Side-chain substitutions in a nanobody directed at GrpE

A glutamate on a helix marks the site considered here, on the nucleotide exchange factor GrpE from Chitinophagaceae. Like every glutamate, it combines a charged tip with a short hydrocarbon stem, and around it the site extends over helix, strand and loop.

The target sequence is: MAPAFYIVNKYPIMPQHLWIKMANLVFELEKKLSTSQPSTGIVRNIDRMKTVLEEAGLLLLNPLGEPYNEARTDLEASITGEATGKLHVLDVIKPIVYTQQEGSRSLLQKGVVIVGNK

The starting design, a nanobody of 122 residues, is: DVQLVESGGGLVQPGGSLRLSCAASGRISSIYVMGWFRQAPGKEREFIGAIPLRVSLPYYALSEKGRFTISRDNSKNTLYLQMNSLRPEDTAVYYCAAGRQGGISERLFDYWGQGTLVTVSS

The two are predicted to dock like this:
Amino acid sequence: MAPAFYIVNKYPIMPQHLWIKMANLVFELEKKLSTSQPSTGIVRNIDRMKTVLEEAGLLLLNPLGEPYNEARTDLEASITGEATGKLHVLDVIKPIVYTQQEGSRSLLQKGVVIVGNK
Amino acid sequence: DVQLVESGGGLVQPGGSLRLSCAASGRISSIYVMGWFRQAPGKEREFIGAIPLRVSLPYYALSEKGRFTISRDNSKNTLYLQMNSLRPEDTAVYYCAAGRQGGISERLFDYWGQGTLVTVSS
Repeated sequence: MAPAFYIVNKYPIMPQHLWIKMANLVFELEKKLSTSQPSTGIVRNIDRMKTVLEEAGLLLLNPLGEPYNEARTDLEASITGEATGKLHVLDVIKPIVYTQQEGSRSLLQKGVVIVGNK
Repeated sequence: DVQLVESGGGLVQPGGSLRLSCAASGRISSIYVMGWFRQAPGKEREFIGAIPLRVSLPYYALSEKGRFTISRDNSKNTLYLQMNSLRPEDTAVYYCAAGRQGGISERLFDYWGQGTLVTVSS
């Protein structure tokens, strides 16, 4: 029997918008560090944070280099240069974020990208 | 320090099926996603699909409309690619890959197998 007060929660439920903010921060951190050759310890910390996001049911996708057209419903795109020919994702500001529940996948955040030719 | 070894390639008739395997070893705890790519002769390597290691729902290239299925056996650290209704244009070297980020670009995958050849021909 627990003492005079009783704590029932195993894990507090974090609001979805905070999970998305955490996902964006982790993505941004990893992107910034990709050009700086971070220490093994820093890489491990990033991996641990990504494990927490994954355990919360989040899937982050980096659409860098993917073809773009207006039929895509998973991206929010700003076009740079001429809008002719084949467009591709040139830069990723925010990742595509899905939640996964009971074998299904729901879009939580469109990727925020810059698209253009090349 | 992650090693990937593909197997299961070979010659198959059009309309046939084939299951590829990829055995993973080494520091698997440091990878986020495993997936499959292929490279037909004279073509660039293209993404087929991938599965996050801690969430068992794969994602696929849009061009892979329902013929290919990715699955994983956690107890053996093995990734599978089930290919059905094979066509001659599926002839390619198939690569297993692993990386630290989800996505479809091959630059996101840090570890690669040597590949296994699949030939679809009568």

All structures and binding effects described here are computed, not measured. Residues are numbered sequentially along each chain rather than by an antibody convention, and CDR1, CDR2 and CDR3 are the nanobody's binding loops. Each round alters the working design, meaning the best design so far, and is judged against it.

Round 1. Glycine goes in place of Leu108 in the binder's CDR3. Set against the working design, this variant is predicted to be a weaker binder. Neither design can be placed reliably on the target, so contacts cannot explain the result. Glycine removes a hydrophobic side chain and loosens the backbone, and either change could be costly. Leu108 stays.

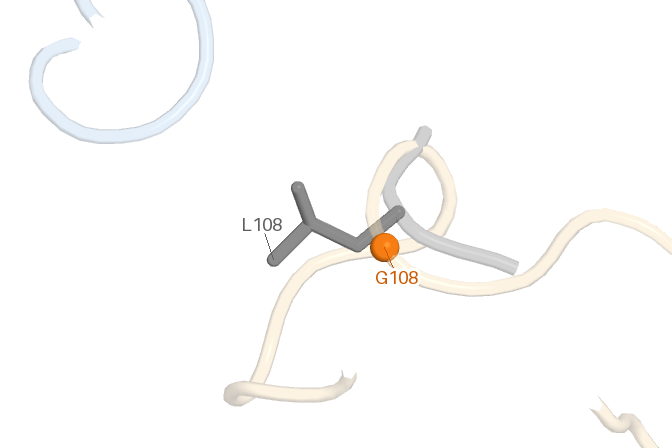
Glycine in place of Leu108, with the old binder laid onto the new pose; close-ups show the old side chain in gray, the new in orange and target residues in blue, though none is near enough to appear here. Here and below, any dashes link polar atoms that lie close in one sampled model; only those that persist from model to model count as bonds in the text.

Round 2. With threonine in place of Val55 in CDR2, predicted binding holds about steady. Threonine keeps the branched shape of valine but exchanges a methyl group for a hydroxyl. The pose remains uncertain, and the added polarity brings no evident benefit, so the substitution is not carried forward.

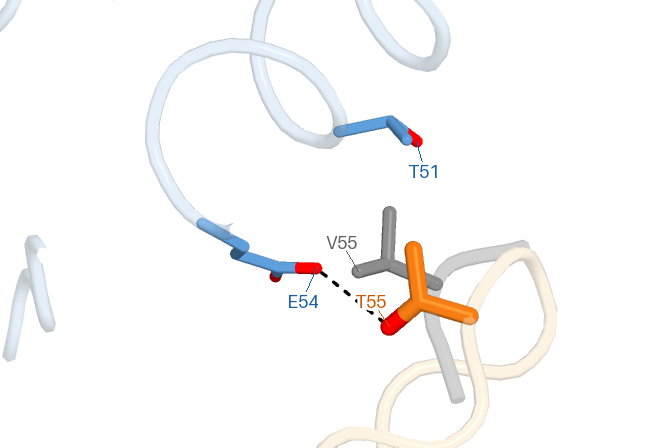
Threonine in place of Val55 beside target Thr51 and Glu54, with the old binder laid onto the new pose.

Round 3. Glutamine goes in place of Pro58 in CDR2, and tyrosine in place of Ile104 in CDR3. Against the working design, the pair is predicted to be weaker. One substitution frees a constrained backbone, while the other introduces a bulky aromatic ring. Their effects cannot be separated, and no dependable pose is available. Both are dropped.

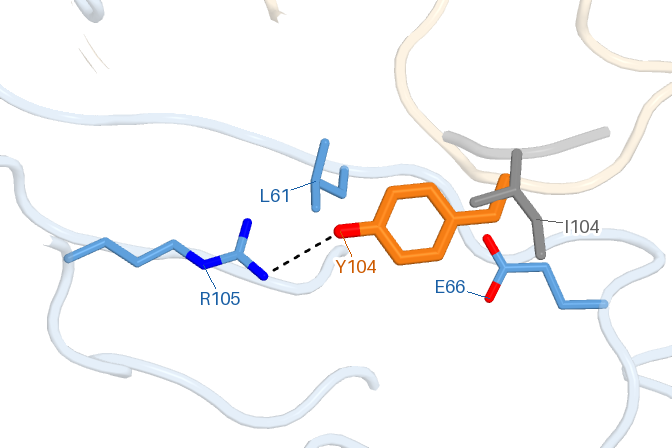
Tyrosine in place of Ile104, with target Leu61, Glu66 and Arg105.

Round 4. For histidine in place of Leu108 in CDR3, the prediction is weakened binding. Histidine offers comparable bulk, but as a flat, polar ring. Although the binding geometry is unresolved, the result suggests that volume alone cannot stand in for leucine, which is retained.

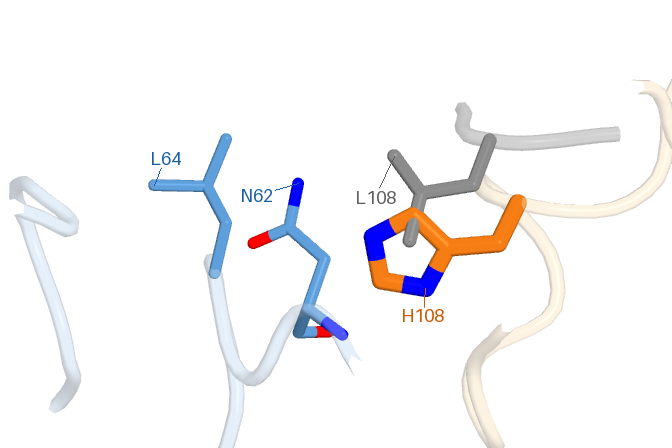
Histidine in place of Leu108, with target Asn62 and Leu64.

Round 5. With proline in place of Ile104 in CDR3, the complex is expected to hold together less tightly than that of the working design. Proline restricts the backbone and removes its amide hydrogen, which may distort the loop. No trustworthy pose exists to check this idea, and the substitution is set aside.

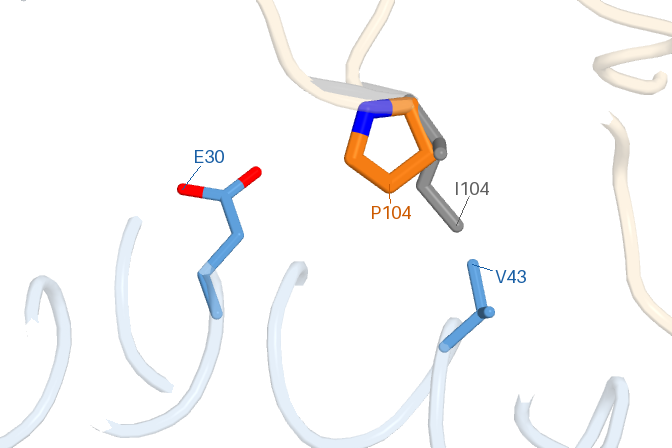
Proline in place of Ile104 beside target Glu30 and Val43, with the old binder laid onto the new pose.

Round 6. The variant with serine in place of Leu108 is a weaker predicted binder than the working design. Its contacts are again uncertain. Glycine, histidine and serine are all less hydrophobic than leucine and all fare worse, so a reasonable inference is that this CDR3 position benefits from a nonpolar side chain.

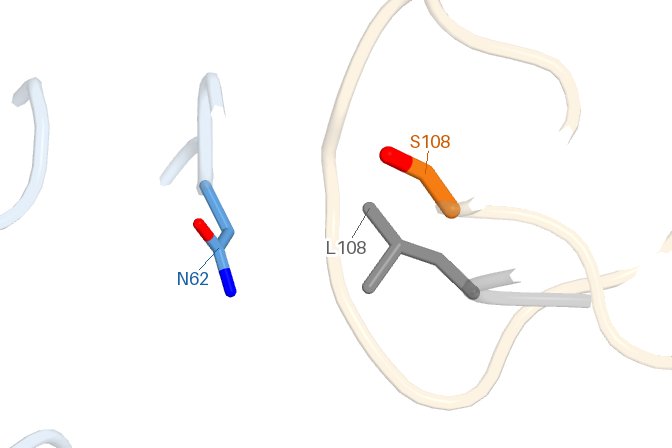
Serine in place of Leu108, with target Asn62.

Round 7. With isoleucine in place of Leu57 in CDR2, computed binding deteriorates. The two residues are isomers, but isoleucine branches one carbon nearer the backbone. Shape is therefore a likelier cause than hydrophobicity, though the model is too uncertain to show a particular misfit. Leu57 stays.

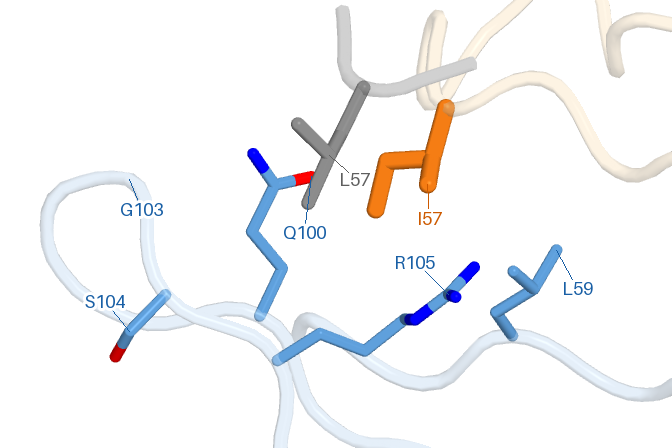
Isoleucine in place of Leu57, with target residues including Leu59, Gln100 and Arg105.

Round 8. Glutamate goes in place of Arg54 in the binder's CDR2. Compared with the working design, the variant is predicted to be weaker. Reversing the charge could be unfavorable near acidic target residues, but neither design has a pose firm enough to identify a partner. The arginine is kept.

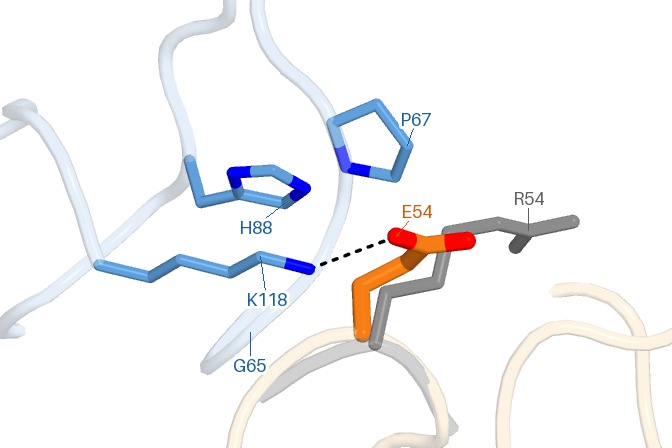
Glutamate in place of binder Arg54 beside target Gly65, Pro67, His88 and Lys118, with the old binder laid onto the new pose.

Round 9. For methionine in place of Ser30 in CDR1, the computed verdict is weakened binding. A small polar side chain becomes a long, largely nonpolar one. With no settled placement on the target, the reason for the loss is unclear, and serine remains.

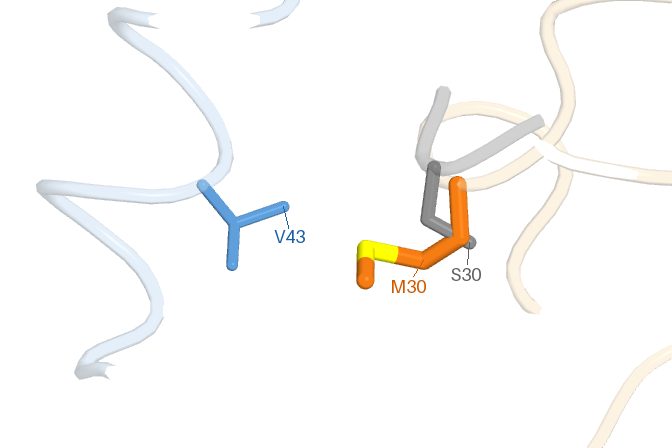
Methionine in place of Ser30 beside target Val43, with the old binder laid onto the new pose.

Round 10. CDR3 receives serine in place of Gly102 and arginine in place of Gly103. The modelled complex is less tight than that of the working design. Together the substitutions add bulk and positive charge to a flexible stretch of loop. Either could be responsible, the contacts are unknown, and neither is adopted.

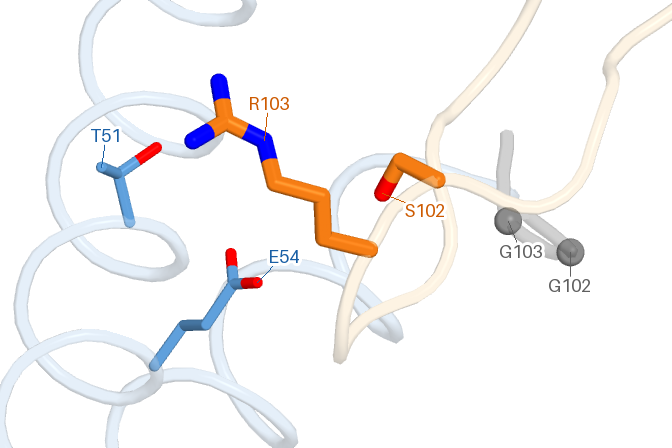
Serine and arginine in place of Gly102 and Gly103 beside target Thr51 and Glu54, with the old binder laid onto the new pose.

Round 11. The variant with leucine in place of Arg100 in CDR3 is expected to be a weaker binder than the working design. Leucine has neither the charge nor the hydrogen-bonding tip of arginine. As in round 8, losing a positive charge may be the cause, though no reliable pose confirms it. The working design is still the starting sequence.

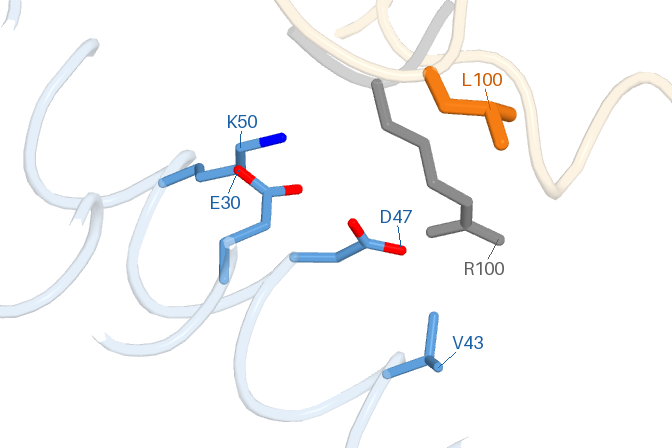
Leucine in place of binder Arg100, with target Glu30, Val43, Asp47 and Lys50.

Round 12. With leucine in place of Pro52 in CDR2, predicted binding improves greatly. The binder, previously without a definite position, now settles onto the target, and Leu52 rests against target Glu54 in a helix and target Leu59 in a strand. Leucine suits both the hydrocarbon stem of a glutamate and another leucine. Releasing the proline constraint may also let CDR2 take a better shape. This variant becomes the working design.

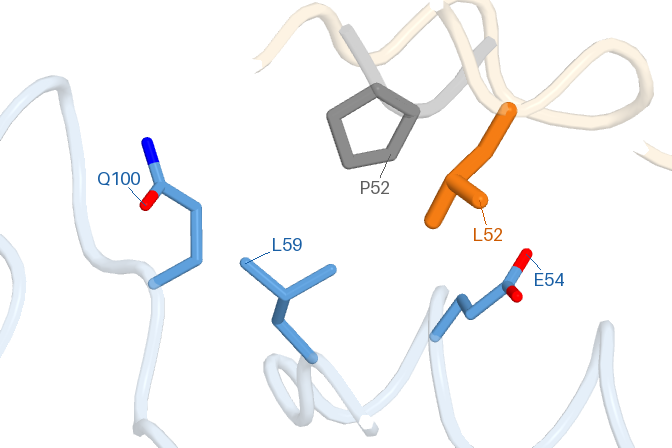
Leucine in place of Pro52, with target Glu54, Leu59 and Gln100.

Round 13. Leucine goes in place of Val55 in CDR2, and alanine in place of Gly102 in CDR3. Against the working design, the pair is predicted to be stronger. Where valine meets only target Glu54, the longer leucine also covers Thr51 and Glu55. Ala102 preserves the hydrogen bond that glycine makes, backbone to backbone, with target Asn62.

Elsewhere, binder Leu57 shifts its packing from target Gln100 to Glu54, and binder Leu108 gains contact with target Leu64. Binder Leu52 and Tyr59 lose their packing against target Leu59 and Leu61, respectively. Broader coverage of the helix may explain the gain, as may a less flexible CDR3, but neither substitution is tested alone. Both are carried forward.

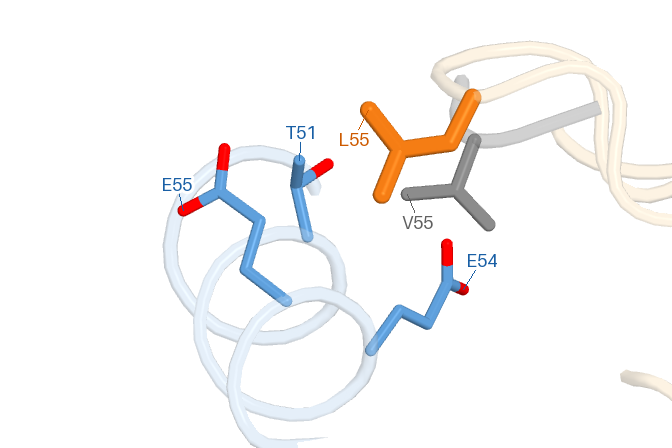
Leucine in place of binder Val55, with target Thr51, Glu54 and Glu55.

Round 14. For isoleucine in place of Leu52 in CDR2, together with arginine in place of Gln101 in CDR3, the prediction is weakened binding. Ile52 still lies against target Glu54. The hydrogen bond from Gln101 to target Asn62 is lost, however, and arginine only grazes Asn62 and Leu64. Binder Leu57 also leaves target Glu54, while binder Tyr59 regains target Leu61. This round alone cannot apportion the loss, and neither substitution is kept.

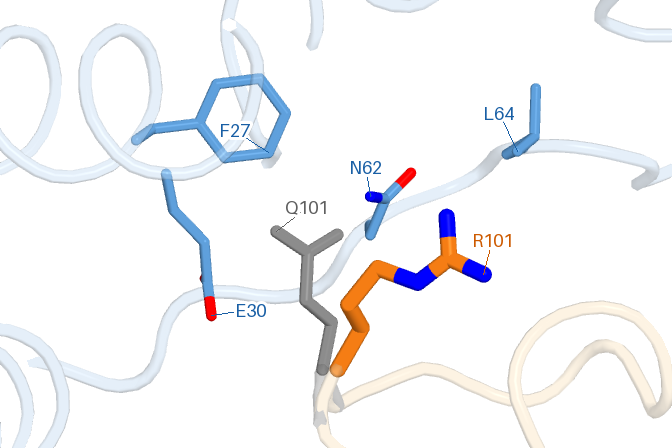
Arginine in place of Gln101, with target Phe27, Glu30, Asn62 and Leu64.

Round 15. With isoleucine in place of Leu52 as the sole substitution, the complex is predicted to be far less tight than that of the working design. Leucine sits against target Glu54, whereas the isoleucine variant has no dependable pose. Proline and isoleucine both crowd the backbone, which may be what this position tolerates poorly. The milder loss in round 14 suggests that Arg101 partly offsets Ile52, although the contacts do not show how. Leu52 stays.

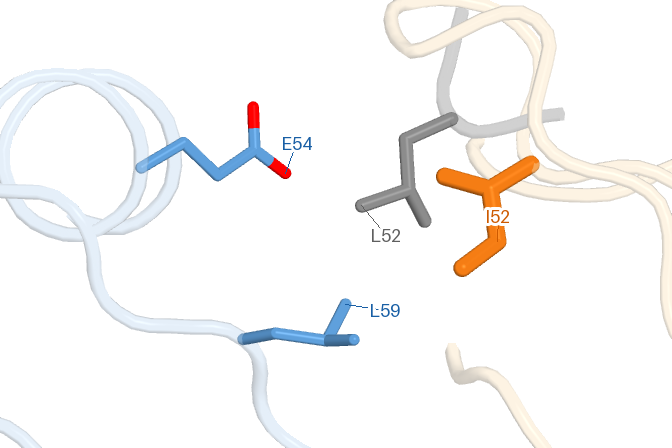
Isoleucine in place of Leu52, with target Glu54 and Leu59.

Round 16. The variant with methionine in place of Ile104 in CDR3 is a stronger predicted binder than the working design. Isoleucine presses against target Glu66, whereas methionine lightly brushes target Leu61, Asn62, Glu66 and Arg105. Binder Tyr59 also recovers its packing against target Leu61. Methionine's faint contacts hardly explain the gain, but a flexible, unbranched chain may let neighboring residues seat better. Met104 joins the working design.

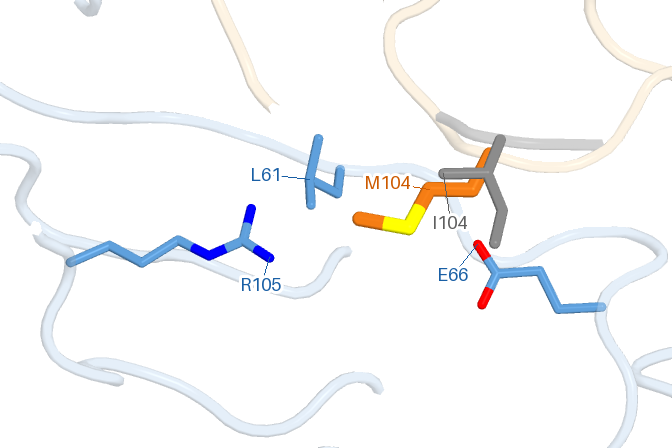
Methionine in place of Ile104, with target Leu61, Glu66 and Arg105.

Round 17. Tyrosine goes in place of Ser105 in the binder's CDR3. Compared with the working design, the variant is about equivalent in predicted binding. Serine hydrogen-bonds to the backbone of target Leu64 and touches Gly65. Tyrosine gives up that bond and spreads across target Gly65, Glu66 and Pro67, while binder Leu57 and Leu108 lose their packing against target Glu54 and Leu64, respectively. Gains and losses appear to cancel, and serine is retained.

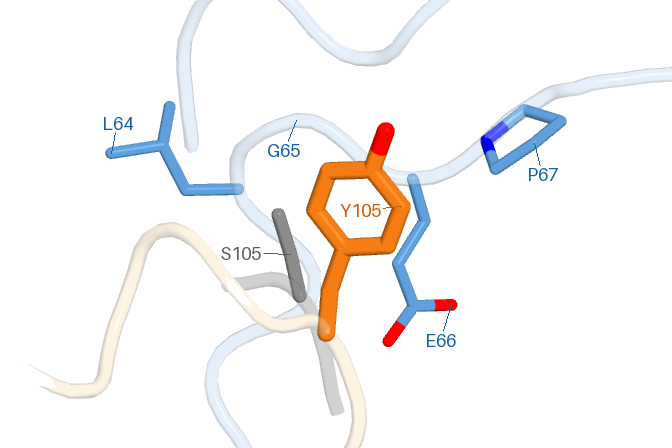
Tyrosine in place of binder Ser105, with target Leu64, Gly65, Glu66 and Pro67.

Round 18. For proline in place of Ala102 and phenylalanine in place of Met104, both in CDR3, computed binding is far weaker than in the working design. The variant can no longer be placed reliably on the target. Proline lacks an amide hydrogen and could disrupt the backbone bond to target Asn62, while a rigid phenyl ring may not fit where methionine does. Either or both could cause the loss, and both are discarded.

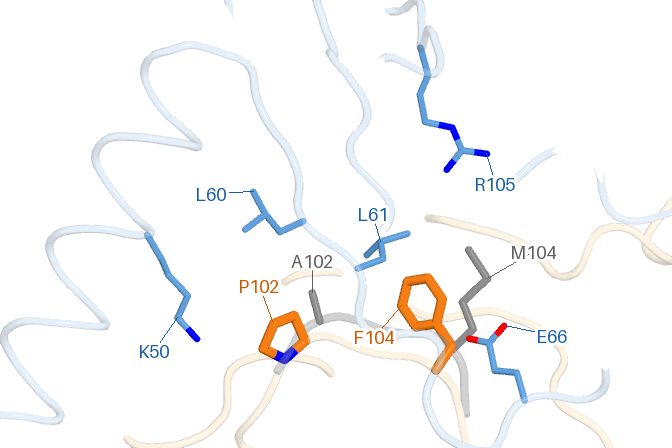
Proline and phenylalanine in place of Ala102 and Met104, with target Lys50, Leu60, Leu61, Glu66 and Arg105.

The best design overall is that of round 16, which differs from the start by Leu52, Leu55, Ala102 and Met104. It is predicted to bind far better than the starting design, and its interface is modelled with confidence.

Its sequence is: DVQLVESGGGLVQPGGSLRLSCAASGRISSIYVMGWFRQAPGKEREFIGAILLRLSLPYYALSEKGRFTISRDNSKNTLYLQMNSLRPEDTAVYYCAAGRQAGMSERLFDYWGQGTLVTVSS

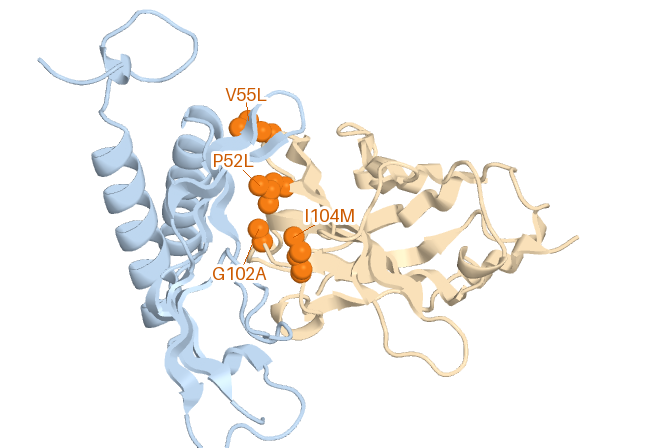
The whole final complex, with the target in pale blue, the binder in pale orange and the side chains that differ from the start as orange spheres.

On the target's helical surface, the predictions favor nonpolar packing around Glu54, supplied by binder leucines 52, 55 and 57. The evidence is clearest for Leu52. Binder Tyr32 adds a ring that lies against target Asp47, Lys50 and Glu54, along with hydrogen bonds to Thr51 and Glu54. Positive charge is favored nearby, where binder Arg54 forms a salt bridge with target Asp47, and binder Arg100 pairs with target Glu30 and Asp47 despite the like charge of Lys50.

Along the target's strands and loop, the favored design combines hydrogen bonds with modest packing. Binder Pro58 makes a backbone hydrogen bond to target Gln100, and binder Tyr59 covers target Leu59 and Leu61. Glutamine at binder position 101 and the backbone of a small residue at 102 engage target Asn62. Flexible methionine suits position 104, serine suffices at 105, and leucine at 108 lies against target Asn62 and Leu64.

The predictions disfavor proline or isoleucine at binder position 52, isoleucine at 57, proline at 104, methionine at 30, small or polar residues at 108, and loss of the arginine at 54 or 100. Proline at 102 and aromatic rings at 104 also deserve caution, although they are tested only alongside other substitutions.